User: The target is a glyoxalase-like domain-containing protein from Mycobacteriales: MITEIRLQSNDGESTARFWSAIFNVPAEELGDGSWRITPAGGPTVVVDTARVWETISRYVDVTVAVDSGAPDRLRALGFEVSVDGSKAVDVNGCDNTVFLVQT

The starting design is an antibody Fv: VH: QVQLVQSGAEVKKPGSSVKVSCKASGYTFTYYPISWVRQAPGQGLEYLGIIQVSTGQTNYNEKFKGRVTITADKSTSTAYMELSSLRSEDTAVYYCARPTKKRRESFTHMGVWGQGTMVTVSS VL: DVVMTQSPLSLPVTLGQPASISCRSSQSVLNDNGDNQLYWFQQRPGQSPRRLIYKASNRDSGVPDRFSGSGSGTDFTLKISRVEAEDVGVYYCMQNREPPLTFGQGTKLEIK

Predicted starting complex, target first:
């Protein structure tokens, strides 16, 4: 069982909003520029904010069970979401790609 | 297409300031940092600093710290570099540059360059 | 600051012959993921710099395959297998492992 996923982002707040919208759970800022999203039924997501000159290299391709509102929440925040709502991409997080499966 | 278009040439007196603009088009401005690099006549390339447009976070070359300020205006998709207390040795072409990115790769710096802005400092 | 030292600084080459440019860093530019944070740029006369190589050995899109980069850690080489007239210009290496980002002094490639 995966309990935590740690990610890098060039804009930690933006990546935190991405995962907050996926899970419909508020993001918590940890005081050092990192962020935490804690869904009830899934792994905790922790986002580390890279310094502006750093080249980030960690990324994920994951499939996530989501509610039917997730694609529209992501679109409302300006994130790239496929037309059918099945895929979202976070450019600031090294193109972290989330496949959205409604349950 | 991705473009960075810089402001025109400037002639300045010692002790004054210059502010060079870099207008971005063809992409989402907040997705990429902007770097600034200069080149004195007949000389090599020198890093001034970088700004993360979405957050305003900067990193400056300490050689210029206190004299260089890099900013960005999201509403006009324009980055700025301001150099104060100008000296004759600040005469140079000033460039802005942006990284490129392939899917699932990190940013690779300075893949797209502005045309350069000549700043001449003379009395 | 990480010092980038290029050699030679002036490189006259006969058309069609190979050319080789060395770049040495004062400390390793290899990151924890095994990527060398090393770039090569070309500047033709009167033009803005153009990126040729990233991560030591990866050619940018549109860069001819006669250009190749190699090396790791502190020692890097840019090679041109067959120099063409359009290759005239100044070549710079750059590191982004540690701030500030720093360039080599440049190598001026000329046709003899």
């Amino acid at each position: 069982m995966i309990t935590e996923i740690r990610l890098q982002s060039n804009d930690g707040e933006s990546t935190a909003r991405f995962w907050s919208a996926i899970f419909n759970v508020p993001a918590e800022e940890l005081g050092d520029g990192s962020w935490r999203i804690t869904p009830a039924g899934g792994p905790t997501v922790v986002v580390d904010t890279a310094r502006v000159w750093e080249t980030i290299s960690r990324y994920v391709d994951v499939t996530v069970a989501v509610d039917s509102g997730a694609p529209d929440r992501l679109r409302a925040l300006g994130f790239e979401v496929s037309v059918d709502g099945s895929k979202a991409v976070d450019v600031n997080g090294c193109d972290n790609t989330v496949f959205l499966v409604q349950t | 297409q991705v473009q960075l278009v810089q402001s025109g040439a400037e002639v300045k007196k010692p002790g004054s300031s210059v502010k060079v603009s870099c207008k971005a088009s063809g992409y989402t401005f907040t997705y990429y940092p902007i770097s600034w690099v200069r080149q004195a006549p007949g000389q090599g390339l020198e890093y001034l600093g970088i700004i993360q447009v979405s957050t305003g976070q900067t990193n400056y070359n300490e050689k210029f710290k206190g004299r260089v300020t890099i900013t960005a205006d999201k509403s006009t998709s324009t980055a700025y570099m301001e150099l104060s207390s100008l000296r004759s040795e600040d005469t140079a072409v000033y460039y802005c540059a942006r990284p490129t990115k392939k899917r699932r790769e990190s940013f690779t710096h300075m893949g797209v360059w502005g045309q350069g802005t000549m700043v001449t400092v003379s009395s | 600051d990480v010092v980038m030292t290029q050699s030679p600084l002036s490189l006259p080459v006969t058309l069609g012959q190979p050319a080789s440019i060395s770049c040495r860093s004062s400390q390793s530019v290899l990151n924890d993921n095994g990527d060398n944070q090393l770039y090569w740029f070309q500047q033709r006369p009167g033009q803005s710099p153009r990126r040729l190589i990233y991560k030591a050995s990866n050619r940018d899109s549109g860069v001819p395959d006669r250009f190749s980069g190699s090396g790791s850690g502190t020692d890097f080489t840019l090679k041109i297998s067959r120099v063409e007239a359009e290759d005239v210009g100044v070549y710079y290496c750059m590191q982004n492992r540690e701030p500030p980002l720093t360039f080599g002094q440049g190598t001026k490639l000329e046709i003899k």

How does it sit on the target?

Model: Nothing here is measured in a lab: the structures are computed, and each effect is judged from the predicted interface. Numbering runs sequentially along each chain.

Both chains meet the target loop from V52 to Y59. Heavy CDR-H2 lies against target V52, W53 and D11, while the light chain touches W53, T55 and S57. From CDR-H3, heavy K101 and R104 form salt bridges with target D95 and D61, respectively.

User: Does heavy S106G, in CDR-H3, make a better or a worse binder?

Model: A better one, as predicted. The serine rests against target T55 and I56 and hydrogen-bonds to the I56 backbone, whereas glycine only grazes I56 and C94. Those losses don't explain the gain, though glycine may let the loop bend more comfortably. This variant becomes the incumbent, the design that further changes build on.

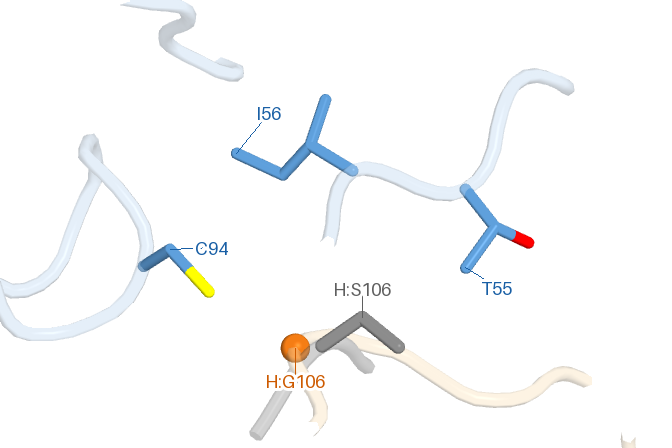
Heavy S106G is shown with the old side chain in gray, the new residue in orange, and target T55, I56 and C94 in blue. Throughout, dashed lines are the polar contacts of just the one model drawn; the text follows the consensus of the predictions, so the two can differ.

User: Evaluate the effect on affinity of heavy Q52M, in CDR-H2, with heavy R103L, in CDR-H3.

Model: Predicted affinity decreases. Methionine lies against target V52 as glutamine does. Leucine trades arginine's salt bridge to target D61 and hydrogen bond to T97 for simple contact with D95. Losing a positive charge beside acidic residues is a plausible cost, but the changes can't be separated. The incumbent stays.

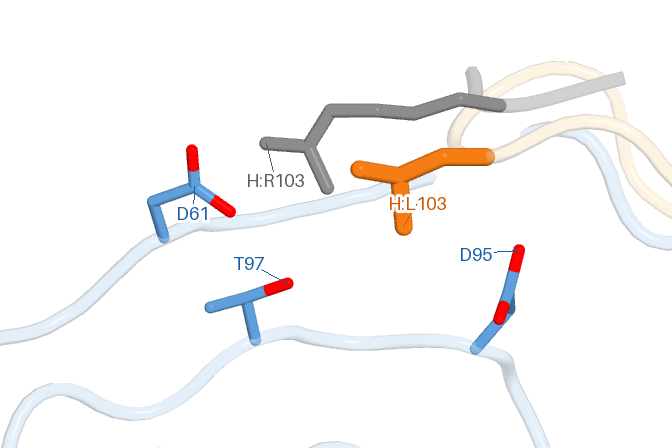
Heavy R103L is shown with target D61, D95 and T97.

User: Does heavy Q52L alone push affinity up or down?

Model: Far down, in the prediction. Leucine still touches target V52, but nearby heavy T55 loses contact with target D11. A branched, nonpolar side chain may fit this partly polar spot poorly, so glutamine stays.

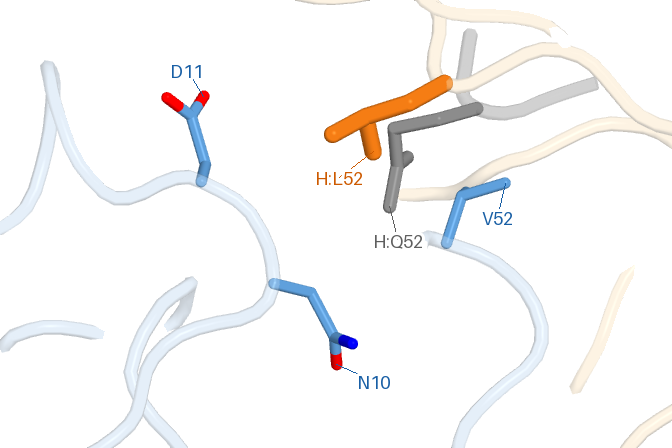
Heavy Q52L is shown with target N10, D11 and V52.

User: Do light N33D, in CDR-L1, and light P99A, in CDR-L3, make a weaker binder?

Model: Not weaker; it is predicted to be stronger. Aspartate keeps the hydrogen bond to target S57 and adds a salt bridge to R58, while alanine sits against target W53 as proline does. Heavy Q52 gains a hydrogen bond to the target N10 backbone, and heavy R104 gains bonds to target D95 and T97. Meanwhile, heavy T55 leaves target D11, and heavy R103 loses its bridge to target D61.

The new charge pair is an appealing explanation, though this variant isolates neither change. Both enter the incumbent.

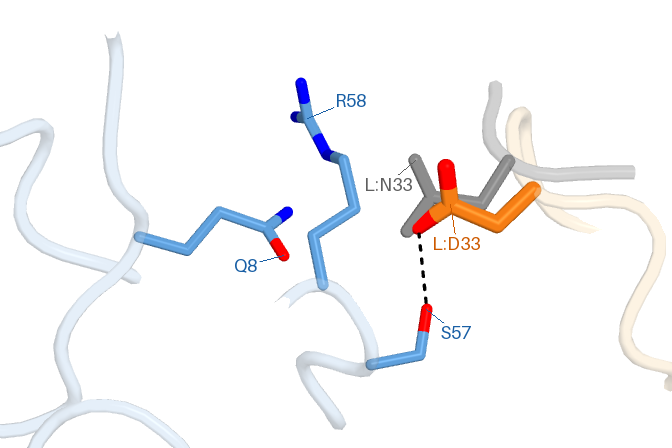
Light N33D is shown with target Q8, S57 and R58.

User: Does heavy F107H, in CDR-H3, tend to improve or spoil binding?

Model: It is expected to spoil it badly. The backbone hydrogen bond to target T55 survives, but histidine leans on W53, whereas phenylalanine leans on N10. The smaller, more polar ring probably fills that space less well. Phenylalanine stays.

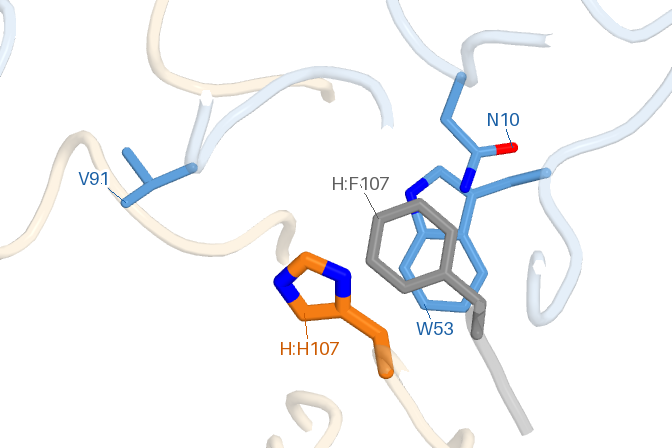
Heavy F107H is shown with target N10, W53 and V91.

User: Tell me plainly whether light D33H with light A99D helps or harms.

Model: It greatly harms modelled binding. Histidine touches and hydrogen-bonds to target R58, but gives up the salt bridge and the S57 bond. Aspartate at light 99 loses alanine's contact with target W53. Heavy K101 also loses its bond to the target V91 backbone, although heavy G106 gains one to target Y59. Either change could be responsible, and neither is kept.

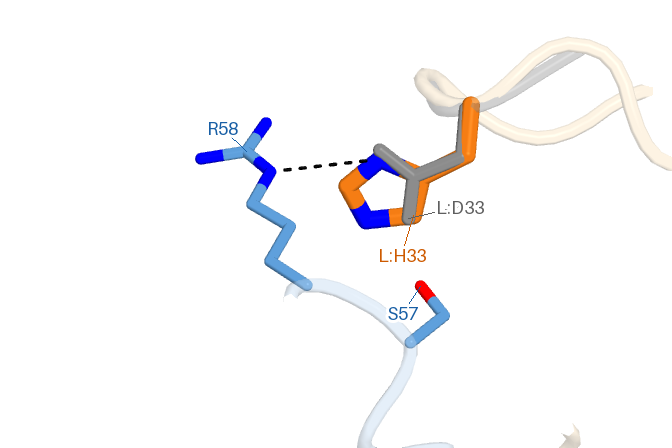
Light D33H is shown with target S57 and R58, with the old binder laid onto the new pose.

User: Is the binder better or worse with heavy K101A?

Model: Far worse, by prediction. Lysine pairs with target D95 and hydrogen-bonds to the V91 backbone, while alanine makes no lasting contact. Heavy R104 also loses hydrogen bonds to target D95 and T97, suggesting that the long, charged lysine helps position the rest of CDR-H3. It stays.

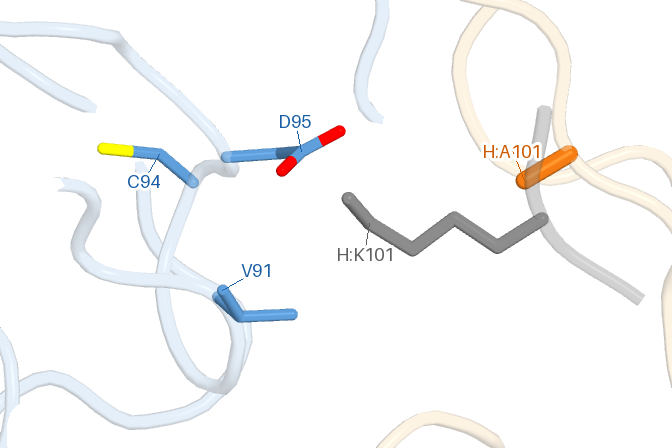
Heavy K101A is shown with target V91, C94 and D95.

User: What does light Q37L, in CDR-L1, do to affinity?

Model: Computed affinity increases. Glutamine's hydrogen bond to target T55 gives way to leucine packing against that residue, and heavy R104 gains a bond to the target D95 backbone. Threonine has a methyl group as well as a hydroxyl, so a nonpolar neighbour may suit it. Leucine joins the incumbent.

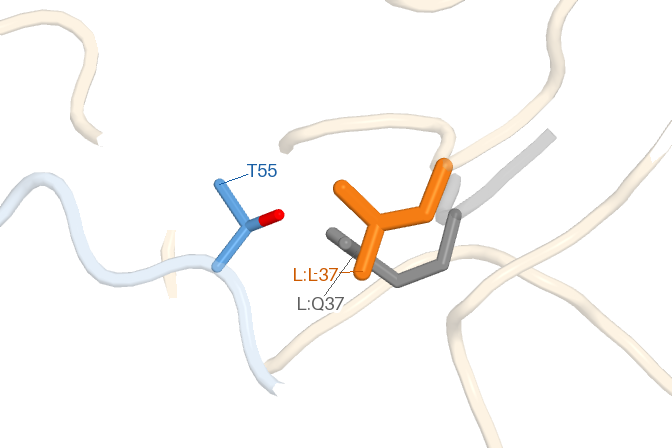
Light Q37L is shown with target T55.

User: Which way do light L37Q and light N96K, in CDR-L3, push affinity together?

Model: Sharply down, as modelled. The restored glutamine only brushes target T55, while lysine keeps asparagine's hydrogen bonds to T55 and the W53 backbone. Bonds from heavy R104 to target T97 and from light D35 to target S57 disappear, although heavy Y31 gains contact with target N92, and heavy R103 bonds to target D95. Undoing the leucine probably costs something, and lysine's bulk or charge may add to that. The incumbent stands.

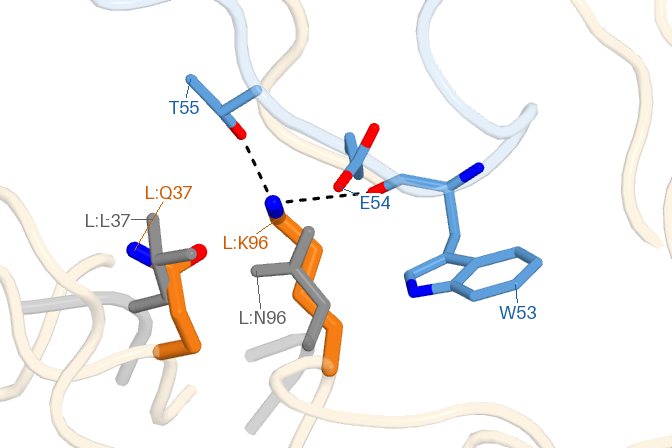
Light N96K and L37Q are shown with target W53, E54 and T55.

User: Does heavy H109V, in CDR-H3, weaken the binder?

Model: Yes, it is predicted to be much weaker. Histidine hydrogen-bonds to the target W53 backbone. Valine's short, nonpolar side chain can't, and it finds no stable contact. Heavy R104 loses bonds to target D95 and T97 too, so the disturbance seems to spread along the loop. Histidine stays.

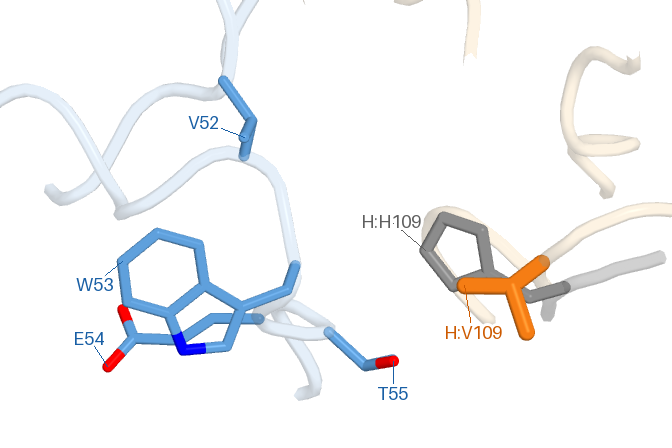
Heavy H109V is shown with target V52, W53, E54 and T55.

User: Does heavy R104W with light D33L improve binding or spoil it?

Model: It severely spoils predicted binding. In the incumbent, heavy R104 lies against target Y59, pairs with D61 and hydrogen-bonds to D95 and T97, while light D33 pairs with target R58. The variant can't be placed reliably, so its contacts are unknown. Removing both charges is a plausible cause, with neither singled out. Both changes are dropped.

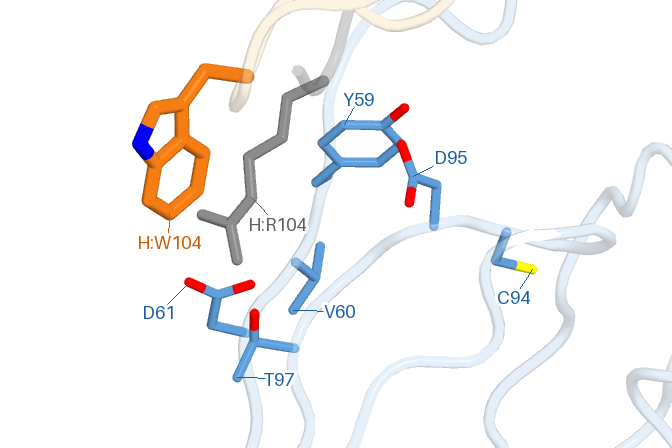
Heavy R104W is shown with target Y59, V60, D61, C94, D95 and T97.

User: Does light N96D give a better or a worse binder?

Model: A much worse one, in the prediction. Asparagine bonds to target T55 and the W53 backbone, whereas aspartate bonds only to W53, through its own backbone. The pose shifts: heavy Q52, S54 and K101 lose hydrogen bonds, while heavy T55 and R103 find new contacts. Asparagine's amide can donate hydrogen bonds and a carboxylate can't, which may matter here. The incumbent stays.

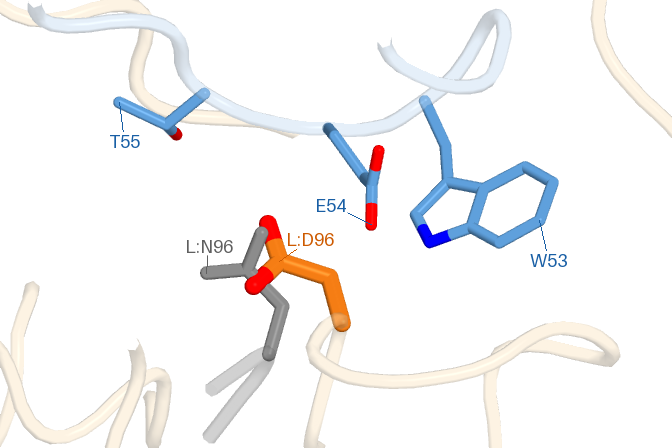
Light N96D is shown with target W53, E54 and T55.

User: Evaluate the effect of light D33N on affinity.

Model: Expected affinity decreases. Asparagine touches and hydrogen-bonds to target S57, but the R58 salt bridge is gone. Heavy-chain contacts also rearrange, with heavy R104 losing its bonds to target D95. This reversal leaves light A99 in place, so it shows that aspartate contributes in its own right, probably through its charge. Aspartate stays.

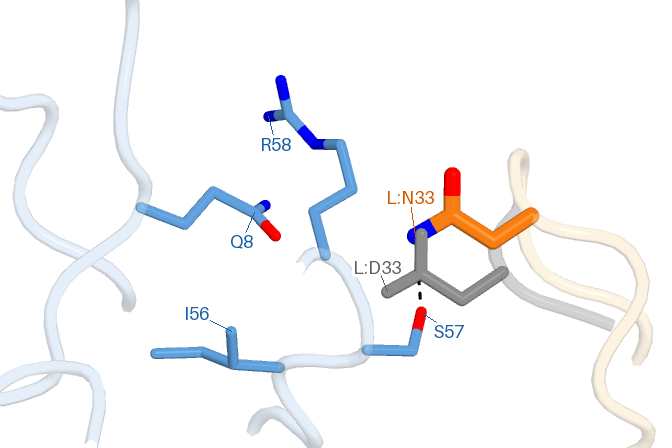
Light D33N is shown with target Q8, I56, S57 and R58.

User: Does heavy I50F, in CDR-H2, move affinity up or down?

Model: A long way down, as computed. Isoleucine nestles against target V52 and W53, and with phenylalanine no dependable pose emerges. The ring may be too bulky, but there are no contacts to confirm that. Isoleucine stays.

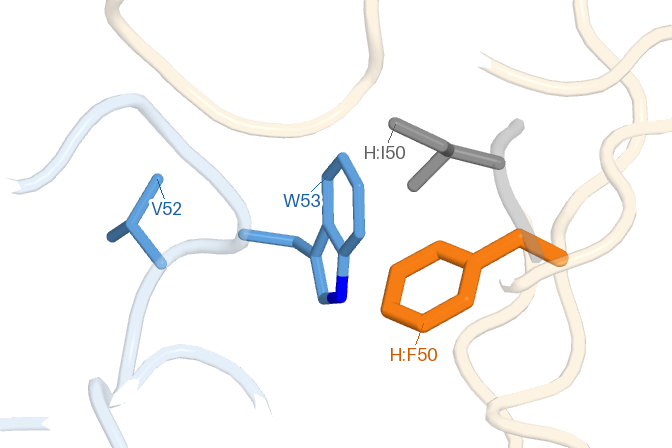
Heavy I50F is shown with target V52 and W53.

User: Plainly, does light N96H help or harm?

Model: It does great harm to predicted binding. Histidine keeps the hydrogen bond to target T55 but loses the one to the W53 backbone. Light D35 and L37 also let go of target S57 and T55, respectively. Together with the aspartate and lysine variants, this suggests a site suited to a small, neutral amide. Asparagine stays.

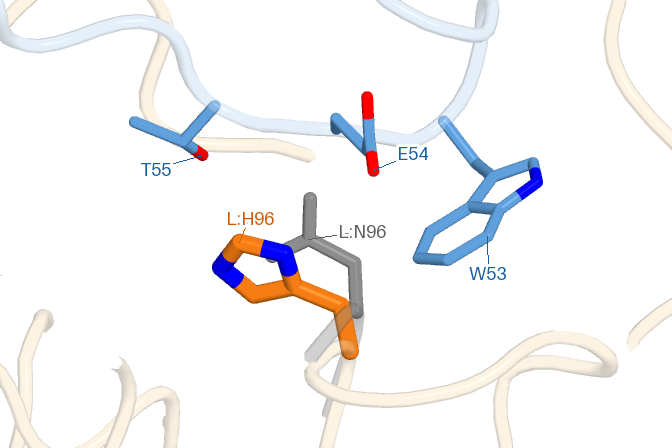
Light N96H is shown with target W53, E54 and T55.

User: Which design comes out best overall?

Model: The incumbent carrying heavy S106G and light N33D, Q37L and P99A. It is predicted to bind far better than the start, with a confidently modelled interface.

Its sequence is: VH: QVQLVQSGAEVKKPGSSVKVSCKASGYTFTYYPISWVRQAPGQGLEYLGIIQVSTGQTNYNEKFKGRVTITADKSTSTAYMELSSLRSEDTAVYYCARPTKKRREGFTHMGVWGQGTMVTVSS VL: DVVMTQSPLSLPVTLGQPASISCRSSQSVLNDDGDNLLYWFQQRPGQSPRRLIYKASNRDSGVPDRFSGSGSGTDFTLKISRVEAEDVGVYYCMQNREAPLTFGQGTKLEIK

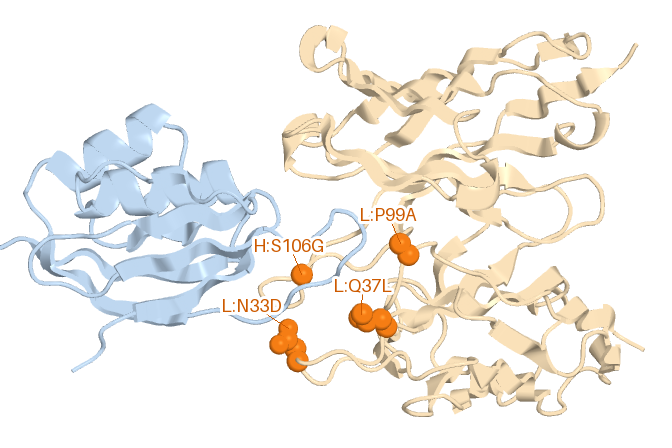
The whole final complex is shown with the target in pale blue, the binder in pale orange, and side chains that differ from the start as orange spheres.

User: What does this target want from a binder?

Model: The predictions favor matched charges: long, positive side chains at heavy 101 and 104 facing target D95 and D61, and aspartate at light 33 facing target R58. Along target V52 to T55, they favor aliphatic packing from heavy I50 and light L37, with hydrogen bonds from heavy H109 and light N96. Beside target N10, they prefer glutamine at heavy 52 and phenylalanine at heavy 107. Glycine suits heavy 106, and alanine appears acceptable at light 99, though it is never tested alone.

They argue against removing those charges, putting a bulky ring at heavy 50 or a polar one at heavy 107, or replacing the amide at light 96. Nonpolar swaps depend on the site: one is favored at light 37, but those at heavy 52 and 109 are predicted to cost a great deal.